# Fitting an antibody to the helical face of an HxlR-family regulator

The surface this antibody Fv covers is mostly helical. Exposed hydrophobic side chains lie among acids, amides and lysines, with a short loop at one edge and the C-terminal tail at another. It belongs to a transcriptional regulator of the HxlR family.

Target sequence: MDDIKDKYNTSIELALELIGGKWKMIILWHLSKGTKRFNELRKLLPNITQKMLTQQLRELEKDKLITRKVYAEVPPRVEYSSTKLGDDLQNILIDISKWSNEYAEIHNIEIENY

Starting antibody: VH: EVQLVESGGGLVQPGGSLRLSCAASGFTNKNQRTHWVRQAPGKGLEWVGWISPKNGSTDYADSVKGRFTISADTSKNTAYLQMNSLRAEDTAVYYCARGDGDLEYWGQGTLVTVSS VL: DIQMTQSPSSLSASVGDRVTITCRASQDIRGWLAWYQQKPGKAPKLLIYSASSLQSGVPSRFSGSGSGTDFTLTISSLQPEDFATYYCQQQVTDRFTFGQGTKVEIK

Predicted starting complex, target first:
Amino acid sequence: MDDIKDKYNTSIELALELIGGKWKMIILWHLSKGTKRFNELRKLLPNITQKMLTQQLRELEKDKLITRKVYAEVPPRVEYSSTKLGDDLQNILIDISKWSNEYAEIHNIEIENY
Amino acid sequence: EVQLVESGGGLVQPGGSLRLSCAASGFTNKNQRTHWVRQAPGKGLEWVGWISPKNGSTDYADSVKGRFTISADTSKNTAYLQMNSLRAEDTAVYYCARGDGDLEYWGQGTLVTVSS
Amino acid sequence: DIQMTQSPSSLSASVGDRVTITCRASQDIRGWLAWYQQKPGKAPKLLIYSASSLQSGVPSRFSGSGSGTDFTLTISSLQPEDFATYYCQQQVTDRFTFGQGTKVEIK
């Protein structure tokens, strides 16, 4: 939402600005599997609005975690890919997922899609 | 203690059928897919297919599609591999495995021999 | 499906040697690669996931690196218990594929 600042109280606060919120880690998870078009991402996040997805993608691009590429076609084809910086998060995201699966087992929470 | 135990392997003639079982115990994660992976004698690992415990969806390697069917009985924590129209090239040790996108847990394997 | 090609098919090395095994994917799998160790008569054991993350309980002499199409497994100082066959596996699709294996023999 806000621009990245020059100073943060803790490194976790910076992480929240970069990948926090409901959608950013989910988008990065899917893009870690390969390049996606906007509508492919919408299908993978069925409760997100088009406006919200657009906003989230813009913020991730501004923070250099993804790239947006426009191909000059009719109609234009737009693709999103994770950057090297975004890809560096893959191992972190997997470990968060493993932690969350353990939590879900202990608390009888159903995970619908692996 | 987490454990996977395969059973049902044996000798079968070409064209025959066999059903393998993968009994799970000690798992609290009910969301993990069960995978079947096979290994022909002296050869490498070959993924066979998976089943999702949640909705029963499956996918199969092209080499077995149409002949093998994976099913599960969640009340028994058991997955099954039904093998039909068996061929000599299906001879292998069959493993079941589970994990979170990785195959962290493996059974001991059960040998299936397809021979006249 | 994504083909995984390992090299070499086999190697012999002495205790204490640095051993490097390579794995190449037929298309970009980013960092979605696992390594397994299999000893004779045993099921495979997960060593490395996500190209470079060490599975719990695996000795630190094992490490993984790479992204895209080219990956390596390194054993920094080979031990007698490390003779085994090693497999890579792509995790980017739900239709898993394995490399053909690399047999490591101790002299």
């Amino acid at each position: 939402m806000d621009d990245i600042k020059d100073k943060y109280n803790t490194s976790i606060e910076l992480a929240l600005e970069l990948i926090g919120g409901k959608w950013k880690m989910i988008i990065l998870w899917h893009l870690s599997k390969g390049t996606k078009r906007f509508n492919e991402l919408r299908k993978l996040l069925p409760n997100i609005t088009q406006k919200m997805l657009t906003q989230q993608l813009r913020e991730l691009e501004k923070d250099k975690l993804i790239t947006r590429k426009v191909y000059a076609e009719v109609p234009p084809r737009v693709e999103y890919s994770s950057t090297k910086l975004g890809d560096d998060l893959q191992n972190i995201l997997i470990d968060i997922s493993k932690w969350s699966n353990e939590y879900a087992e202990i608390h009888n929470i159903e995970i619908e899609n692996y | 203690e987490v454990q996977l135990v395969e059973s049902g392997g044996g000798l079968v003639q070409p064209g025959g059928s066999l059903r393998l079982s993968c009994a799970a115990s000690g798992f609290t994660n009910k969301n993990q897919r069960t995978h079947w992976v096979r290994q022909a004698p002296g050869k490498g690992l070959e993924w066979v297919g998976w089943i999702s415990p949640k909705n029963g969806s499956t996918d199969y390697a092209d080499s077995v599609k149409g002949r093998f069917t994976i099913s599960a009985d969640t009340s028994k924590n058991t997955a099954y591999l039904q093998m039909n129209s068996l061929r000599a090239e299906d001879t292998a040790v069959y493993y079941c495995a589970r994990g979170d996108g990785d195959l962290e847990y493996w059974g001991q394997g059960t040998l299936v021999t397809v021979s006249s | 499906d994504i083909q995984m090609t390992q090299s070499p098919s086999s190697l012999s090395a002495s205790v204490g040697d640095r051993v490097t095994i390579t794995c190449r994917a037929s298309q970009d799998i980013r960092g979605w690669l696992a390594w397994y160790q299999q000893k004779p008569g045993k099921a495979p054991k997960l060593l490395i996931y996500s190209a470079s993350s060490l599975q719990s309980g695996v000795p630190s002499r094992f490490s993984g690196s790479g992204s895209g199409t080219d990956f390596t497994l390194t054993i920094s100082s080979l031990q007698p218990e490390d003779f085994a066959t090693y497999y890579c596996q792509q995790q980017v699709t739900d239709r898993f594929t394995f490399g053909q294996g690399t047999k490591v023999e101790i002299k």

Every structure and outcome here comes from prediction, so the effects on binding are plausible estimates rather than measurements.

HC and LC mark the antibody's heavy and light chains, each numbered sequentially, and residues without a prefix belong to the target. At the start, the light chain covers Trp29, Ser32, Lys33 and the helix from Asp87 to Lys98. The heavy chain continues from Lys98 to the tail. Each step is built on the running best and compared with it.

## HC D100I + HC D102Y

These two CDR-H3 substitutions leave predicted binding about the same. HC Asp100 hydrogen-bonds to Asn101 and rests on Tyr114, whereas isoleucine lies against Ser97, Lys98 and Asn101. HC Tyr102 trades a salt bridge with Lys98 for a hydrogen bond to Gln90 and contact with Ile94. Gains and losses may simply cancel, and the starting design stays.

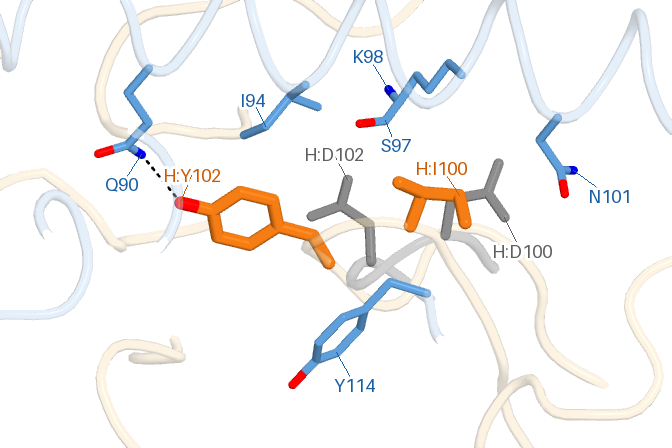
HC D100I + HC D102Y near Ile94, Lys98 and Asn101, with old side chains gray, new ones orange and target residues blue. Here and below, any dashes link polar atoms that lie close in one sampled model; the text follows the consensus of the predictions, so the two can differ.

## HC Q32H + LC V92F

This pair comes out ahead in the prediction and becomes the running best. In CDR-L3, LC Phe92 keeps valine's contact with Lys33 and adds a backbone hydrogen bond to it. An aromatic ring can suit the hydrocarbon stem of a lysine. In CDR-H1, HC His32 only grazes Asn101 and Tyr114, where glutamine had no lasting contact. Neither substitution can claim the gain alone.

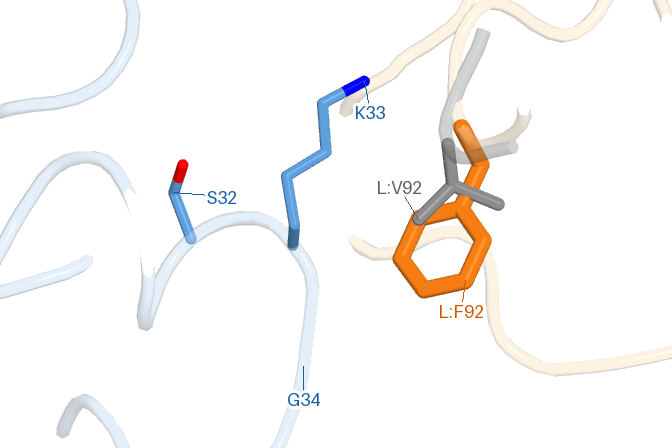
LC V92F beside Ser32, Lys33 and Gly34.

## LC Y49D

The modelled interaction gets much weaker, and no reliable pose emerges. LC Tyr49, a framework residue, lies against Ile94, Asp95 and Lys98 and hydrogen-bonds to Asp95. Aspartate removes the ring and would bring a negative charge toward that acid, either of which could hurt.

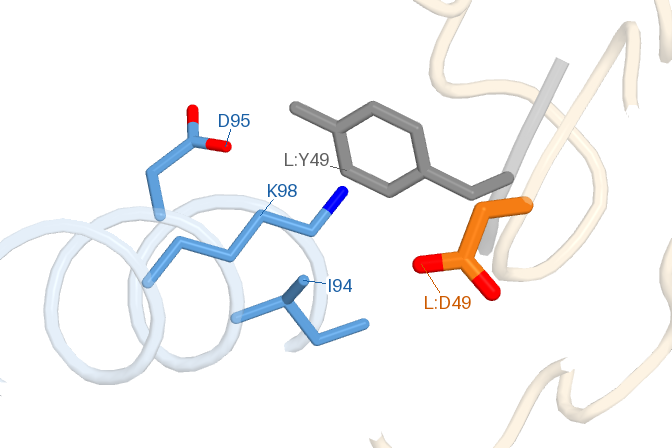
LC Y49D with Ile94, Asp95 and Lys98.

## LC Y49F

Phenylalanine is also far inferior by the score, again without a trustworthy pose. Only the hydroxyl of LC Tyr49 is removed, which suggests that its hydrogen bond to Asp95 matters and that the ring alone is not enough.

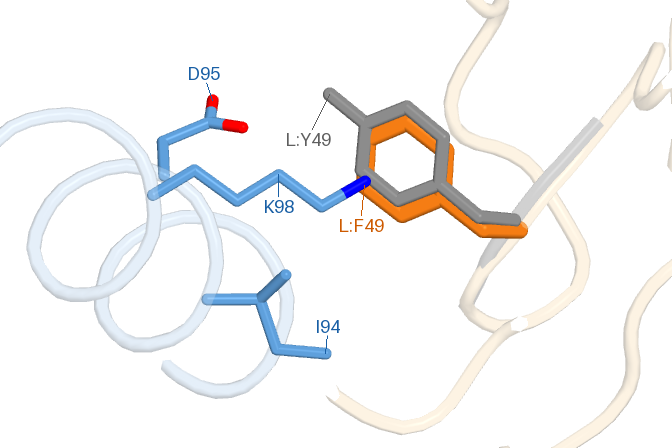
LC Y49F with Ile94, Asp95 and Lys98.

## LC S50D

Predicted binding is much weaker, and the antibody cannot be placed with confidence. LC Ser50, in CDR-L2, bonds to Asn91 through its backbone. Aspartate could in principle do the same, so the trouble may be its charge, facing a helix that carries Asp87 and Asp95.

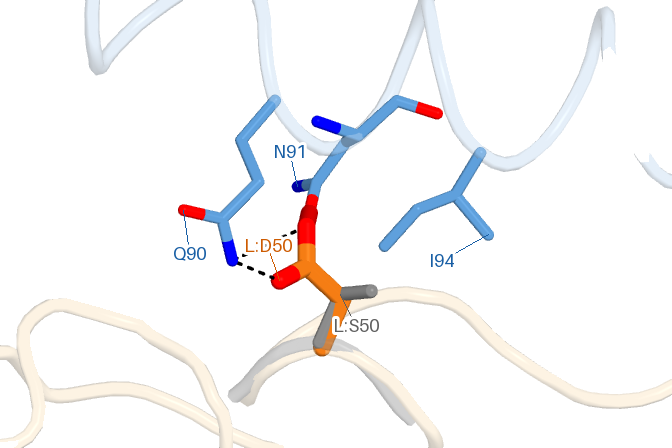
LC S50D near Gln90, Asn91 and Ile94.

## LC S53N + LC F92N

With two new asparagines, the design falls far behind in the prediction. The substitutions disturb both the CDR-L2 hydrogen bond from LC Ser53 to Asn91 and the contact of LC Phe92 with Lys33. Without a dependable pose, their effects cannot be separated.

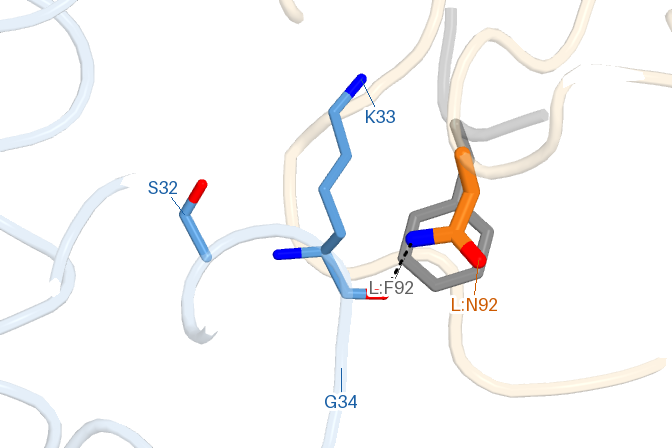
LC F92N beside Ser32, Lys33 and Gly34.

## LC S50Y

The tyrosine variant is expected to be a stronger binder and is carried forward. LC Tyr50 keeps serine's backbone bond to Asn91 and spreads its ring over Gln90, Asn91 and Ile94, probably covering surface that serine is too small to reach. Elsewhere, HC Glu104 gains a salt bridge with Lys98, while LC Gly31 loses its backbone bond to Gln90.

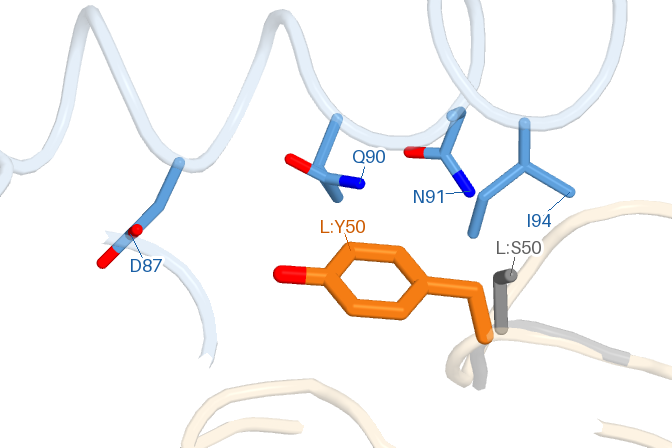
LC S50Y among Asp87, Gln90, Asn91 and Ile94.

## LC Y50R + LC F92N

Here the modelled interaction gets weaker. LC Arg50 touches the same residues as tyrosine and forms a salt bridge with Asp87, but LC Arg30 loses its own bridge to that acid. LC Asn92 also gives up phenylalanine's hold on Lys33. The new ion pair seems only to replace an old one, though either substitution could cause the decline.

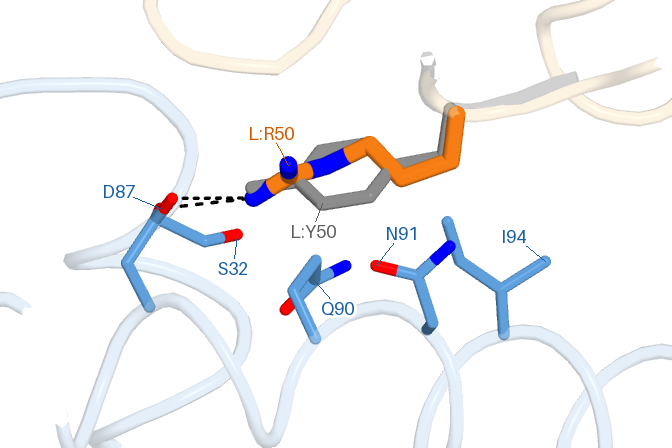
LC Y50R among Asp87, Gln90, Asn91 and Ile94.

## LC S53Y + LC F92D

The result is far inferior by the score, with no convincing pose. Tyrosine may be too bulky where LC Ser53 bonds to Asn91. Aspartate at LC 92 might seem a natural partner for Lys33, but it removes the ring that rests there. Either could be responsible.

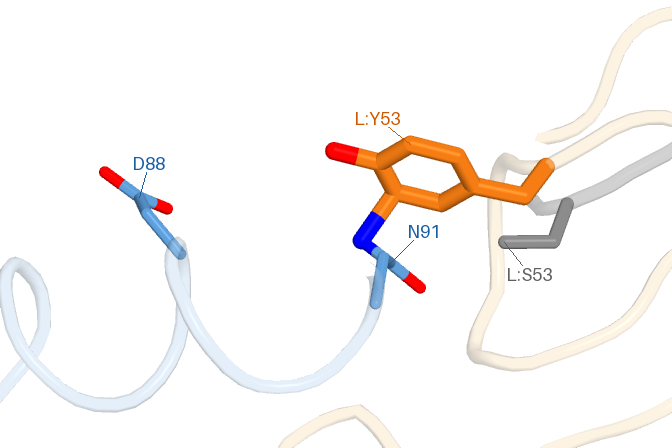
LC S53Y near Asp88 and Asn91.

## HC N29L

Predicted binding is stronger, giving a new running best. HC Asn29, in CDR-H1, hydrogen-bonds to Glu105, while leucine makes no lasting target contact. HC Asn31 also loses touch with Ile111, and LC Tyr50 loses its backbone bond to Asn91. The contacts do not explain the gain. This position is commonly hydrophobic in antibodies, so leucine may help support the loop.

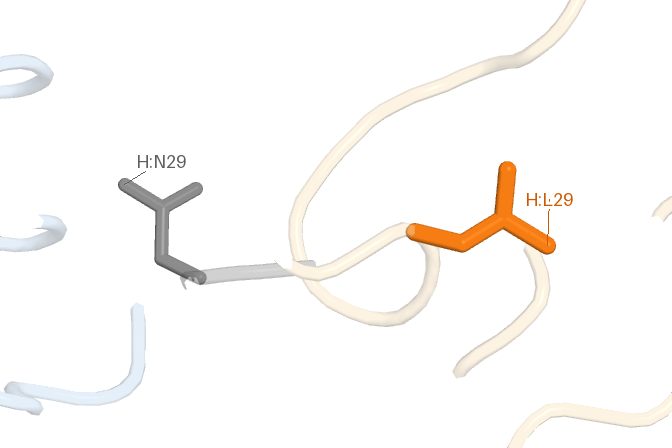
HC N29L, with the old binder laid onto the new pose and no target residue close enough to draw.

## HC S52P + HC G101I

The pair is superior by the score, and both substitutions are kept. In CDR-H3, HC Ile101 reaches Trp29 and Ile94 where glycine had no steady contact, a sensible match of hydrophobic surfaces. In CDR-H2, HC Pro52 stays off the target as serine does, but its neighbor HC Pro53 now meets Tyr114. HC Asn31 gains a backbone bond to Tyr114, and HC Asp100 bonds to Asn101. Both packing and loop shape may contribute.

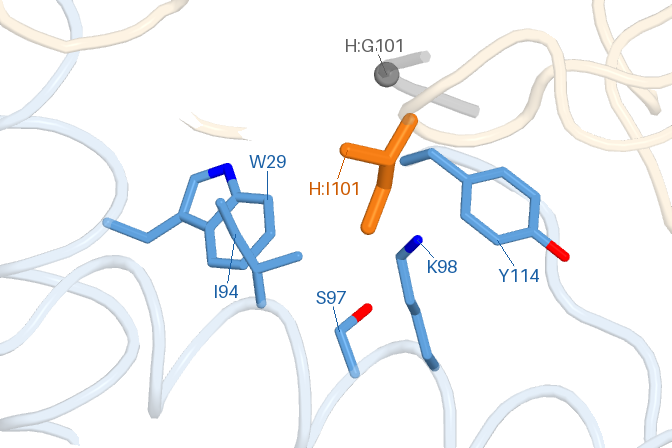
HC G101I near Trp29, Ile94 and Tyr114.

## HC R33F + LC W32S

This combination is expected to be a much weaker binder. LC Trp32, in CDR-L1, touches Trp29, Ser32, Lys33, Gln90 and Ile94 and bonds to the Ser32 backbone. Serine keeps none of this. In CDR-H1, HC Phe33 still leans on Tyr114 but lacks arginine's hydrogen bond to its backbone. The tryptophan looks like the greater loss, although it is not tested alone.

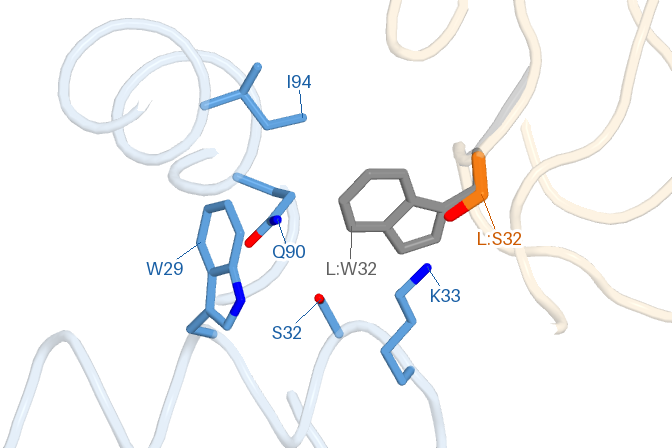
LC W32S among Trp29, Ser32, Lys33, Gln90 and Ile94.

## HC H32Q + LC Y50S

Restoring these two starting residues makes predicted binding much weaker. HC His32 by now hydrogen-bonds to Glu105, whereas glutamine just brushes Asn101 and Tyr114. LC Ser50 hydrogen-bonds to Gln90 and Asn91 but gives up tyrosine's packing on them and on Ile94. Together with the earlier LC S50Y step, this suggests that covering the patch is worth more than adding polar bonds.

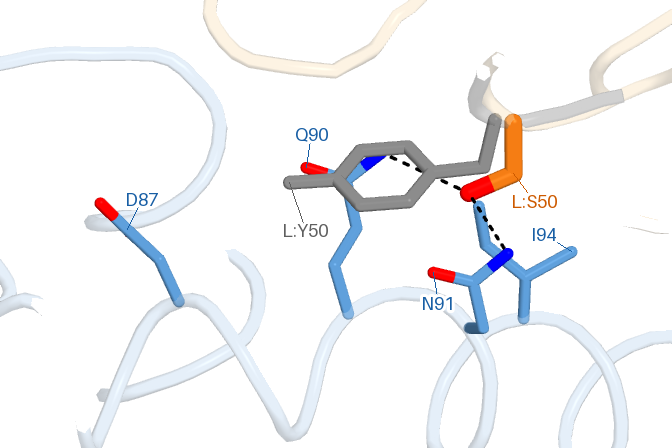
LC Y50S among Asp87, Gln90, Asn91 and Ile94.

## LC Y50D

Aspartate comes out far behind in the prediction. It still touches Gln90, Asn91 and Ile94, and even adds hydrogen bonds to Gln90 and the Asn91 backbone, so the contacts alone do not explain the drop. A likely reason is the cost of shielding a carboxylate from water near Ile94 and the acidic Asp87, which would also fit LC S50D.

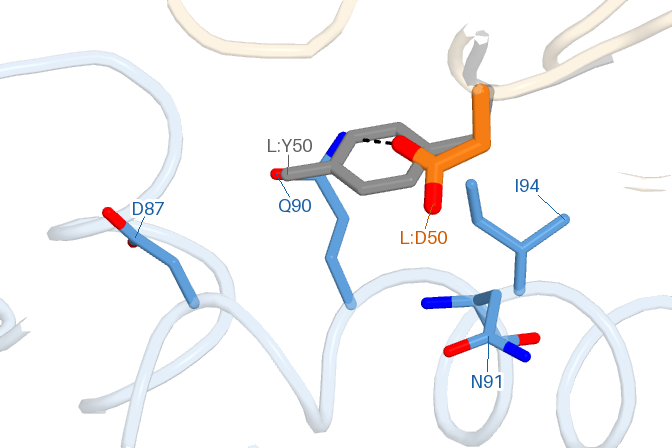
LC Y50D among Asp87, Gln90, Asn91 and Ile94.

## HC K30P + LC Y49R

The modelled interaction gets weaker, so the running best stands. LC Arg49 keeps contact with Ile94 and forms a salt bridge with Asp95, but places a positive charge near Lys98, where tyrosine packs. Unlike the aspartate and phenylalanine variants, this one retains a pose, perhaps because arginine can donate a hydrogen bond to Asp95. In CDR-H1, HC Pro30 loses lysine's faint contact with Glu110 and may share responsibility.

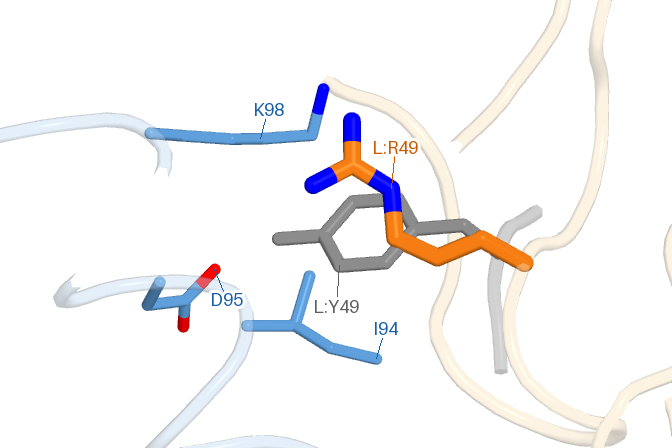
LC Y49R with Ile94, Asp95 and Lys98.

## What this target wants from a binder

The best design overall carries HC N29L + HC Q32H + HC S52P + HC G101I + LC S50Y + LC V92F. Its predicted binding is much stronger than that of the starting antibody, and its interface is modelled with confidence.

Final antibody: VH: EVQLVESGGGLVQPGGSLRLSCAASGFTLKNHRTHWVRQAPGKGLEWVGWIPPKNGSTDYADSVKGRFTISADTSKNTAYLQMNSLRAEDTAVYYCARGDIDLEYWGQGTLVTVSS VL: DIQMTQSPSSLSASVGDRVTITCRASQDIRGWLAWYQQKPGKAPKLLIYYASSLQSGVPSRFSGSGSGTDFTLTISSLQPEDFATYYCQQQFTDRFTFGQGTKVEIK

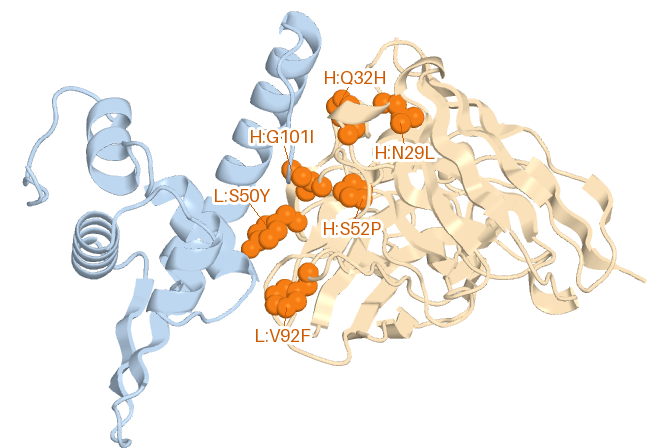
The final complex, with the target pale blue, the antibody pale orange and side chains that differ from the start as orange spheres.

The predictions favor large aromatic and hydrophobic side chains around Ile94, supplied by LC Trp32, LC Tyr49, LC Tyr50 and HC Ile101. The clearest evidence is for the tyrosines: LC 49 appears to need a hydrogen-bond donor that reaches Asp95, and LC 50 a broad, neutral ring. Leucine at HC 29 is also favored, apparently indirectly, while support for LC Phe92 against Lys33 comes only from paired substitutions.

Around this center, the best model pairs LC Arg30 with Asp87, HC Asp102 and HC Glu104 with Lys98, and HC Arg98 with Glu102. HC His32 bonds to Glu105, and HC Arg33 holds Tyr114.

The predictions argue against aspartate at LC 49 or LC 50 and against removing the LC Tyr49 hydroxyl. More tentatively, they discourage shrinking LC Trp32, enlarging LC Ser53, or trading an aromatic contact for a salt bridge.